Fitting a nanobody to excinuclease ABC subunit C

A glutamate sits on a strand of the target, its negative charge just along the chain from a run of oily side chains. With a neighbouring helix, that strand forms part of the site considered here, on excinuclease ABC subunit C from Bacteroidota (the sequence may be a single domain). All structures and outcomes below come from a structural model, so they are plausible predictions that no experiment has checked.

The target sequence is: MFSTYIIYSQTADKYYVGSSSNPEDRLKKHRNKNKGFTNQASDWEFVFQKSFEDKSHALSYEREIKSWKSRKKIEKLIVESAKISG

The starting binder, a nanobody, is: QVQLVESGGGLVQPGRSLRLSCAASGYPVSSKINAWYRQAPGKQRELVASIFPSGNTIYADSVKGRFTISRDNGKNTVYLQMNSLKPEDTAVYYCNVLHTDYWGQGTQVTVSS

A model of the two together, with the target as the first chain:
Amino acid sequence: MFSTYIIYSQTADKYYVGSSSNPEDRLKKHRNKNKGFTNQASDWEFVFQKSFEDKSHALSYEREIKSWKSRKKIEKLIVESAKISG
Amino acid sequence: QVQLVESGGGLVQPGRSLRLSCAASGYPVSSKINAWYRQAPGKQRELVASIFPSGNTIYADSVKGRFTISRDNGKNTVYLQMNSLKPEDTAVYYCNVLHTDYWGQGTQVTVSS
């Protein structure tokens, strides 16, 4: 089980897209200002997750989202994935 | 501890207005994606409006042009201004932090002649 996720930092006012078999562990590492893009801040929070049965699909979805290079498309995805709840 | 408390619901005639309030505690409303959902009898709970930390807003098609989501960061409160109300807007309205389990108890809105 692998997930594509999006996190947001208010401090940086930026989104980051990633994939992991353990998104909670990855968030913890992002908040600790490890190497990479998310080192800019420590207040990262999940705003989207989607699970896949295999790693290949999760990575492909991550690459698709990154290819948009569009904050508005990311925000639209976040809202569309939440339209029906509970 | 996150807490969300809705208020402002009531019974109104079609074409009238209501303003809902969501008093938040445990987080700054400017730091998360705040949302209003509604649930009509026999229907699934549906997203109505959302406001992003940037101030960007997104609405369900059924309420565009009639409803406005906003926030007051000083009062840590999220609002839903509902204009030109229709019977189809009758529902329990819930405040939520998007993609989380943080929900208010809901406030009833009834639009009826």
């Amino acid at each position: 089980m692998f997930s594509t996720y999006i996190i947001y930092s208010q401090t940086a006012d930026k989104y980051y897209v990633g994939s992991s078999s353990n998104p909670e562990d990855r968030l913890k590492k992002h908040r600790n200002k490890n190497k990479g893009f998310t080192n800019q801040a420590s207040d990262w929070e999940f705003v989207f997750q989607k699970s896949f049965e295999d790693k290949s699909h999760a990575l492909s979805y991550e690459r698709e989202i990154k290819s948009w290079k569009s904050r508005k498309k990311i925000e639209k995805l976040i809202v569309e994935s939440a339209k029906i709840s509970g | 501890q996150v807490q969300l408390v809705e208020s402002g619901g009531g019974l109104v005639q079609p074409g009238r207005s209501l303003r809902l309030s969501c008093a938040a505690s445990g987080y700054p409303v400017s730091s998360k994606i705040n949302a209003w959902y509604r649930q009509a009898p026999g229907k699934q709970r549906e997203l109505v409006a959302s406001i992003f930390p940037s101030g960007n807003t997104i609405y369900a098609d059924s309420v565009k042009g009639r409803f406005t989501i906003s926030r007051d960061n000083g009062k840590n409160t999220v609002y839903l201004q509902m204009n030109s109300l229709k019977p189809e807007d009758t529902a329990v309205y819930y405040c939520n932090v998007l993609h989380t389990d943080y929900w208010g108890q809901g406030t009833q809105v009834t639009v009826s002649s």

Numbering runs sequentially along each chain, not by an antibody scheme. Each step mutates the running best and is compared with it.

What does p.Phe52Ile do in the binder's CDR2 loop? Predicted affinity is much lower, so the starting design stays. Phenylalanine lies against Glu75 and Val79 on the target's helix, whereas the isoleucine variant finds no reliable binding position. A branched side chain may be a poor substitute for the flat ring.

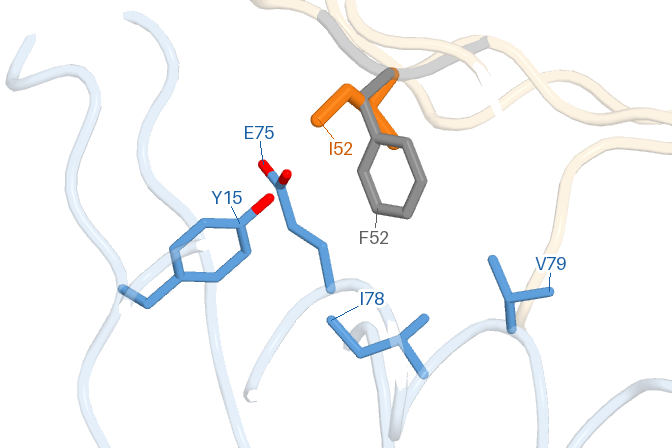
The p.Phe52Ile variant overlaid on the earlier pose near target Glu75, Ile78 and Val79, with the old side chain gray, the new one orange and target residues blue. These views use one predicted model apiece and draw its polar contacts as dashes; the text counts only contacts that most of the models share.

How does p.Ile33Arg fare in CDR1? It is dropped, with far lower predicted affinity. Isoleucine rests on the target's Val47, and with arginine the model cannot place the binder convincingly. Burying a charge against valine is probably costly.

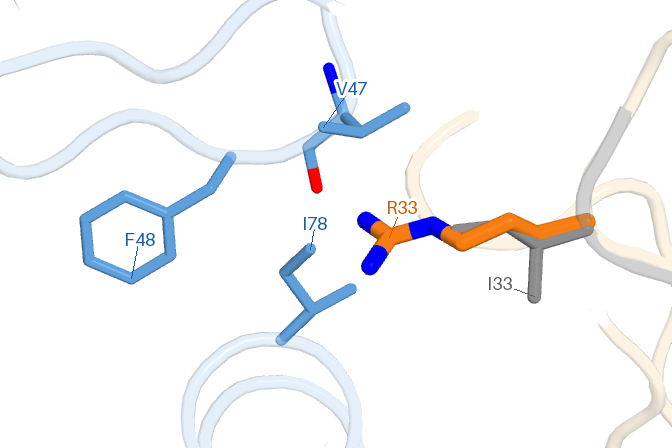
The p.Ile33Arg variant overlaid on the earlier pose near target Val47, Phe48 and Ile78.

What comes of p.Ser50Tyr in CDR2? Predicted affinity falls steeply, and the serine stays. It only grazes the target's Val79, yet tyrosine leaves no dependable pose, perhaps because a ring has no room there.

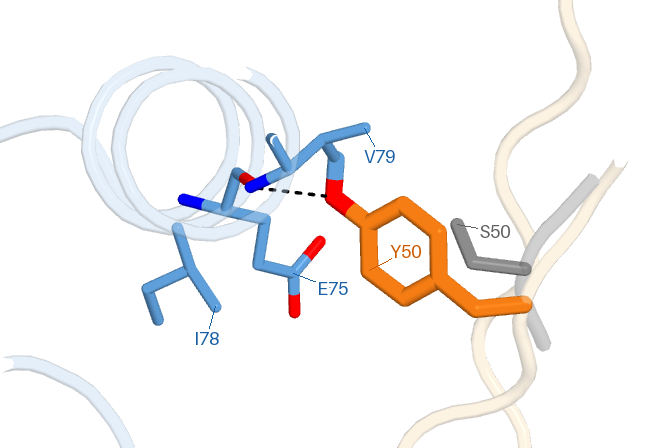
The p.Ser50Tyr mutation beside target Glu75, Ile78 and Val79.

And p.Leu98Arg, in CDR3? This is also rejected, its predicted affinity much lower. Leucine nestles against the target's Ile78, Val79 and Ala82, while the arginine variant has no clear placement. That nonpolar patch seems to offer a charge no partner.

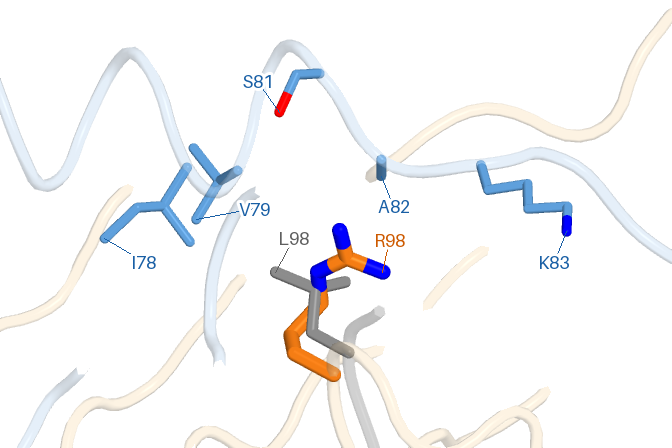
The p.Leu98Arg mutation beside target Ile78, Val79 and Ala82.

What happens next door with p.His99Glu? Predicted affinity is higher, making this the running best. Histidine hydrogen-bonds to the target's Ser81 and the backbone of Val47 and Ile78; glutamate gives that up and sits near the like-charged Glu45. The binder's Pro53 gains contact with target Gln10, but its framework residues Tyr37 and Gln44 lose their hold. These contacts do not explain the gain.

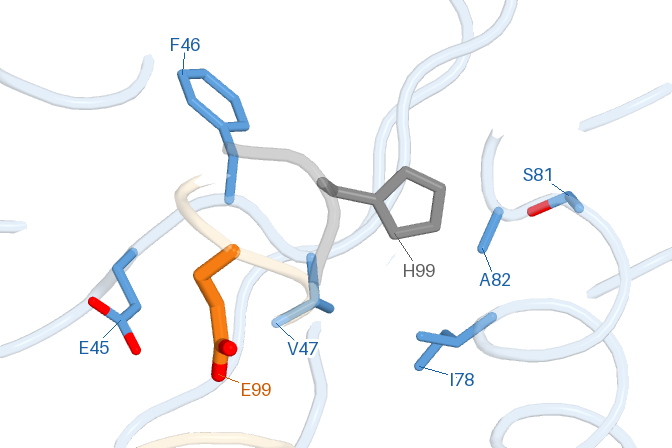
The p.His99Glu mutation among target Glu45, Val47, Ile78 and Ser81.

What is the effect of p.Lys32Arg + p.Ser54Lys + p.Ile58Phe? Together they raise predicted affinity and are carried forward. In CDR1, arginine keeps lysine's salt bridge to the target's Glu45 and also lies against it. In CDR2, Lys54 forms a salt bridge with target Asp13, which serine only brushed, while Phe58 keeps isoleucine's contacts with Glu75 and Val79 but loses Lys76. Pairing opposite charges plausibly helps, but the pose also shifts, and no single mutation can take the credit.

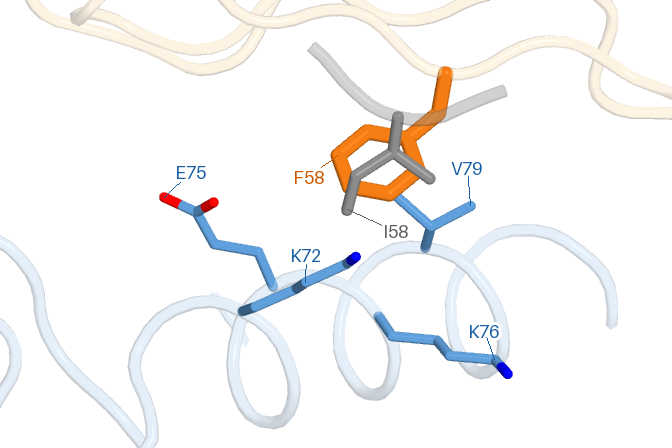
The p.Ile58Phe mutation beside target Glu75, Lys76 and Val79.

How does the design respond to p.Ser31Tyr in CDR1? Predicted affinity is higher, and the tyrosine is kept. Serine simply touches the target's Gln10, whereas tyrosine also hydrogen-bonds to it as the binder's Ser30 stops doing so. The binder's Glu99 also gains contact with target Gln49, including a hydrogen bond to its backbone. Either change could contribute.

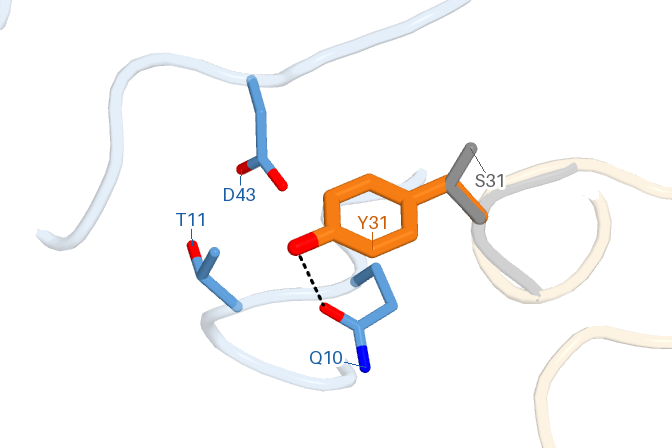
The p.Ser31Tyr mutation near target Gln10, Thr11 and Asp43.

What if p.Glu99His restores the original CDR3 residue? Predicted affinity is lower, so glutamate stays. By now it lies along the target strand from Phe46 to Gln49, while histidine leans toward the helix, bonding to Ser81 and the backbone of Ile78. Some framework contacts return, but the binder's Tyr31 loses its hydrogen bond to Gln10. Glutamate is preferred in both backgrounds, though the reason remains uncertain.

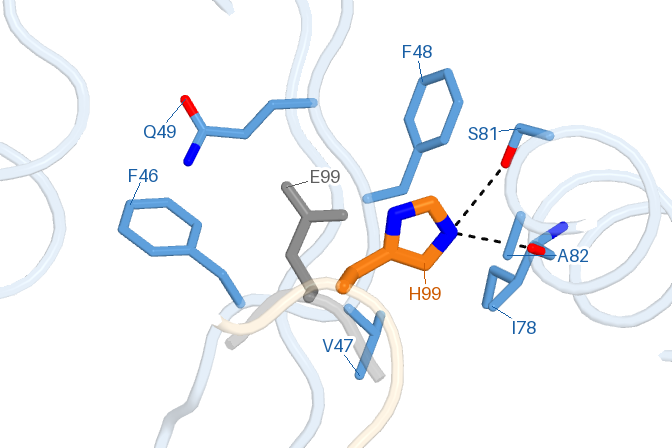
The p.Glu99His mutation between target Phe46 to Gln49 and Ile78, Ser81 and Ala82.

Where does p.Ser30Asn + p.Leu98Ile lead? To higher predicted affinity and a new running best. Binder position 30, in CDR1, skims the target's Gln10 before and after, and position 98 stays against Ala82. The unchanged contacts reveal neither the cause nor which mutation matters.

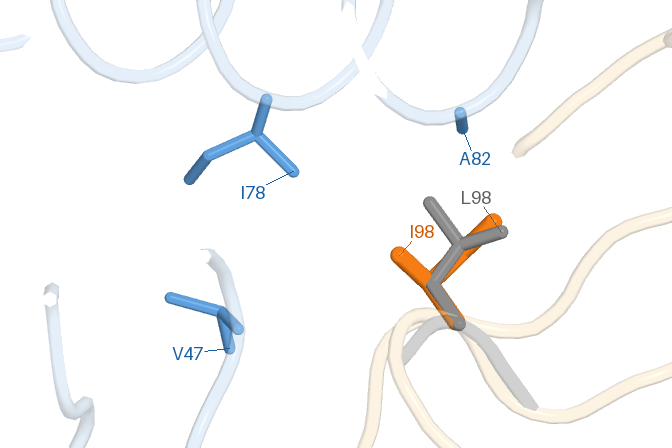
The p.Leu98Ile mutation near target Val47, Ile78 and Ala82.

What about p.Phe52Pro + p.Ile98Val? Predicted affinity is far lower, and both are discarded. The binder's Phe52 now covers target Glu75, Ile78 and Val79, and its Ile98 meets Ala82; the variant has no trustworthy pose. Both replacements remove nonpolar bulk, and proline constrains the backbone, but their effects cannot be separated.

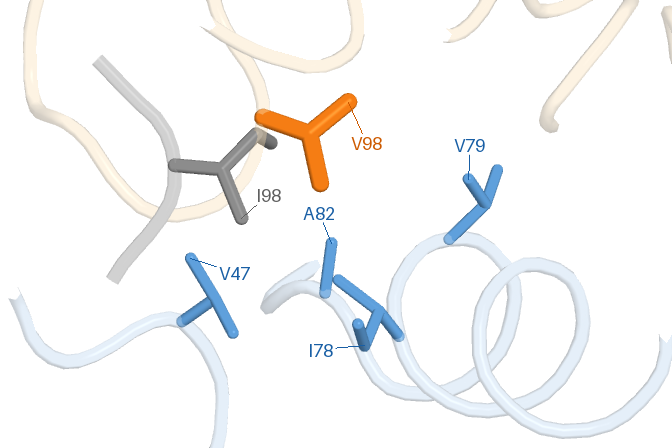
The p.Ile98Val mutation near target Val47, Ile78, Val79 and Ala82.

What follows from p.Arg32Ala? A large drop in predicted affinity, so arginine remains. Its salt bridge to the target's Glu45 disappears, and alanine makes no lasting contact in its place. This single mutation suggests that the charge pair matters.

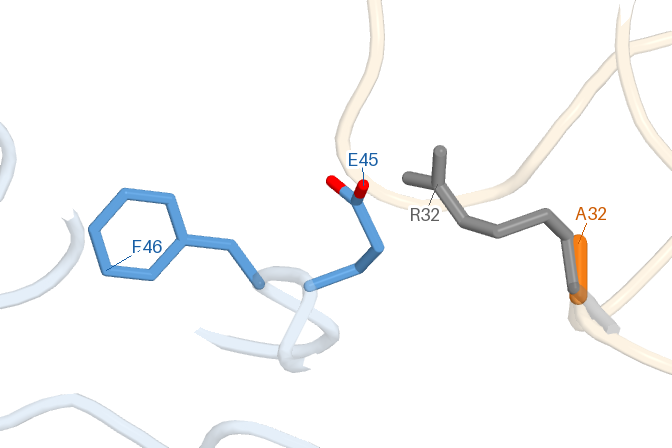
The p.Arg32Ala mutation beside target Glu45 and Phe46.

How does p.Phe52Ile behave in the present background? Predicted affinity is again much lower, and the running best stands. With the ring gone from the target's Glu75, Ile78 and Val79, the model finds no settled pose. The mutations gathered elsewhere apparently cannot compensate.

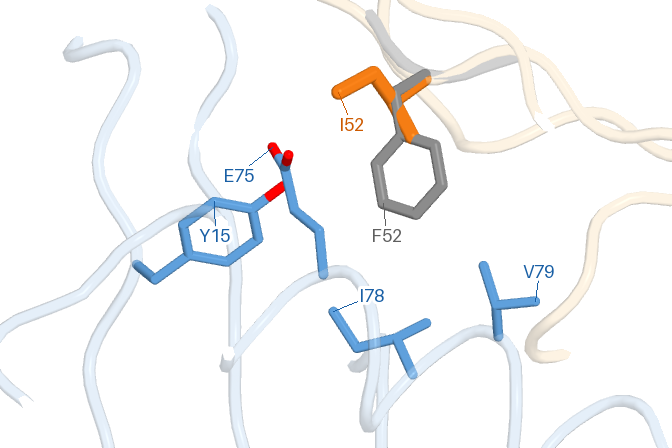
The p.Phe52Ile variant overlaid on the earlier pose near target Tyr15, Glu75, Ile78 and Val79.

What does p.Tyr31Ala + p.Arg32Asn bring? Far lower predicted affinity rules the pair out. Alanine gives up tyrosine's hydrogen bond and only brushes the target's Tyr8 and Gln10. Asparagine trades the Glu45 salt bridge for a hydrogen bond to the backbone of target Phe46, and the binder's Leu47 leaves Ala82. Either mutation could be costly.

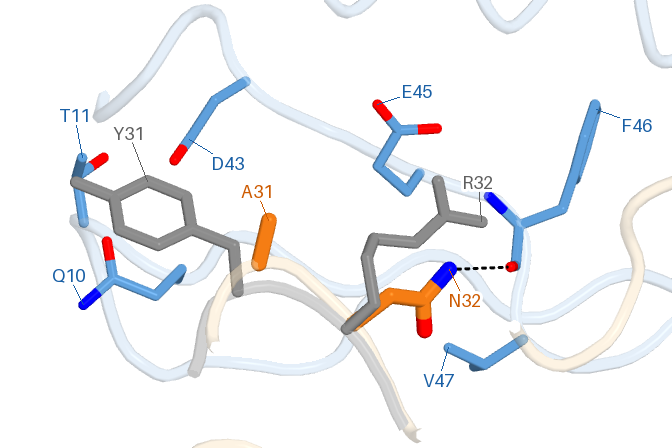
The p.Tyr31Ala + p.Arg32Asn mutations near target Gln10, Glu45 and Phe46.

How does p.Phe52Leu compare? Predicted affinity is much lower, so phenylalanine is retained. Leucine still reaches the target's Glu75 but no longer Ile78 or Val79, and the binder's Tyr31, Ile33 and Phe58 also lose interactions. Being hydrophobic seems insufficient here without the right shape.

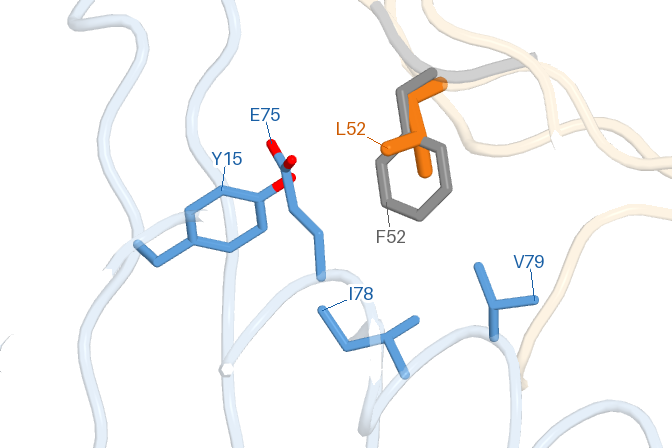
The p.Phe52Leu mutation beside target Glu75, Ile78 and Val79.

What is the result of p.Tyr31Ile? The variant is set aside, with predicted affinity sharply lower. Isoleucine still touches the target's Gln10, but its side chain cannot make tyrosine's hydrogen bond. As with serine earlier, contact alone appears to be worth less than a ring with a polar tip.

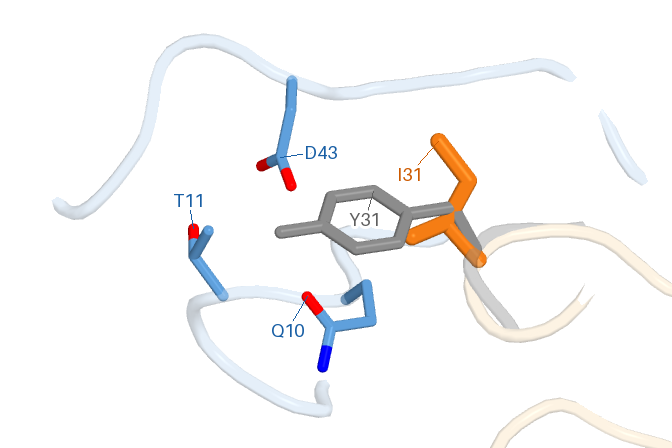
The p.Tyr31Ile mutation near target Gln10, Thr11 and Asp43.

And what of p.Phe52Trp? Predicted affinity is far lower, leaving the running best unchanged. Tryptophan covers the same target residues as phenylalanine: Glu75, Ile78 and Val79. However, the binder's Asn56 and Tyr31 lose their hydrogen bonds to Glu75 and Gln10, and its Ile33 leaves Ile78, although Tyr31 gains contact with Asp43. The larger ring may nudge the surrounding interface out of place.

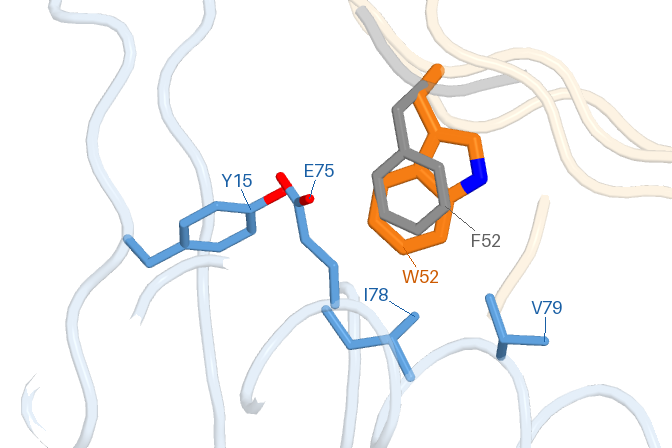
The p.Phe52Trp mutation beside target Tyr15, Glu75, Ile78 and Val79.

What does p.Arg32Asn do alone? It lowers predicted affinity greatly and is not kept. Asparagine again bonds to the backbone of target Phe46 instead of pairing with Glu45, while the binder's Tyr31, Ile33 and Phe58 lose interactions. Taken with the alanine result, this suggests that position 32 needs a long, positive side chain.

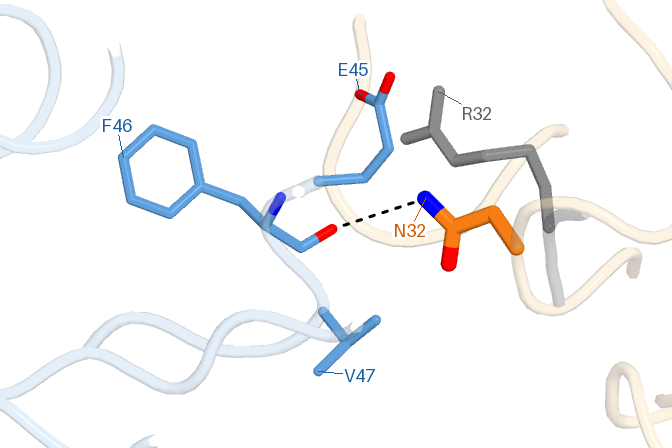
The p.Arg32Asn mutation beside target Glu45, Phe46 and Val47.

How does p.Phe58Leu + p.Ile98Trp + p.Glu99Met turn out? With much lower predicted affinity, none is carried forward. The outgoing side chains meet, respectively, the target's Glu75 and Val79, its Ala82, and the strand from Phe46 to Gln49. The variant cannot be placed reliably. Tryptophan may crowd the helix, but any of the mutations could be responsible.

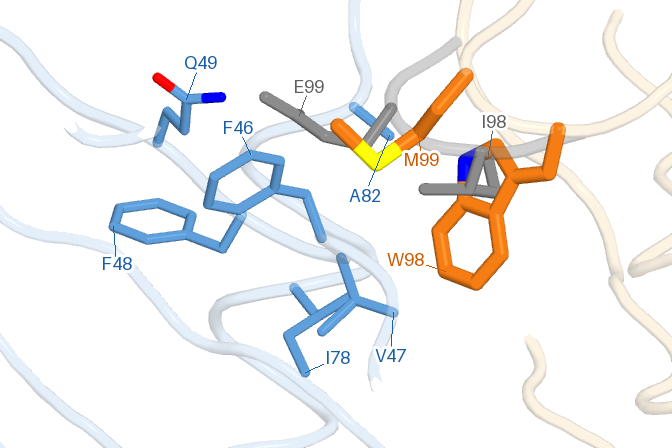
The p.Glu99Met and p.Ile98Trp mutations near target Phe46 to Gln49, Ile78 and Ala82.

What happens with p.Asn30Ile + p.Pro53Ser? Predicted affinity drops a long way, and the running best holds. Asparagine only skims the target's Gln10 and proline rests on its Tyr8; the variant yields no credible pose. Losing proline may loosen CDR2, though that mutation is not tested alone.

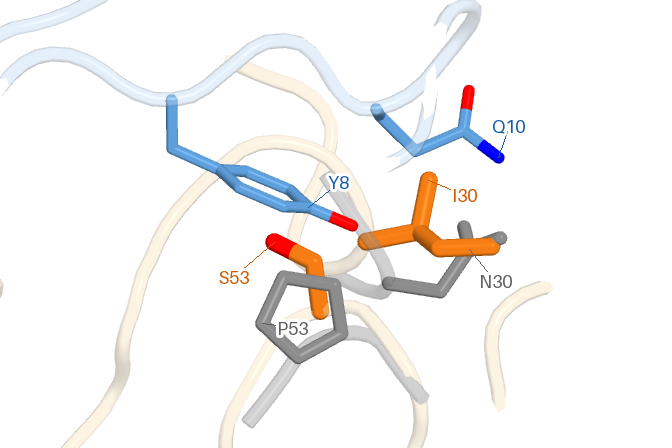
The p.Pro53Ser and p.Asn30Ile mutations near target Tyr8 and Gln10.

The best design overall therefore carries p.Ser30Asn + p.Ser31Tyr + p.Lys32Arg + p.Ser54Lys + p.Ile58Phe + p.Leu98Ile + p.His99Glu. Its predicted affinity is far higher than that of the starting design, and the model is confident about its interface.

Its sequence is: QVQLVESGGGLVQPGRSLRLSCAASGYPVNYRINAWYRQAPGKQRELVASIFPKGNTFYADSVKGRFTISRDNGKNTVYLQMNSLKPEDTAVYYCNVIETDYWGQGTQVTVSS

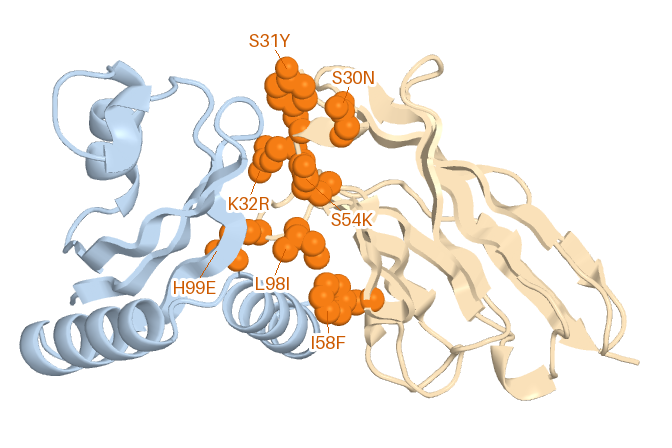
The final complex, with the target pale blue, the binder pale orange and the side chains that differ from the start as orange spheres.

So what does this target want? The predictions favor a nonpolar centre with polar partners around it. Phenylalanine at binder position 52 covers the target's Glu75, Ile78 and Val79, and isoleucine, leucine and tryptophan all do much worse there. Binder Ile33 against Val47 and Ile78, and a medium-sized aliphatic residue at 98 against Ala82, extend that centre. Binder Phe58 and Pro53 lie against the helix and Tyr8 respectively, while framework Tyr37, Arg45 and Leu47 hold the target's C-terminal end.

Around the centre, the predictions favor a long positive side chain at binder position 32 for the target's Glu45, tyrosine at 31 for Gln10, and glutamate over histidine at 99, along the strand from Phe46 to Gln49. Binder Asn56 bonds to Glu75, and Lys54 pairs with Asp13, though neither is tested alone. They argue against arginine at 33 or 98, a bulky ring at 50, a short neutral residue at 32, and any tested departure from phenylalanine at 52.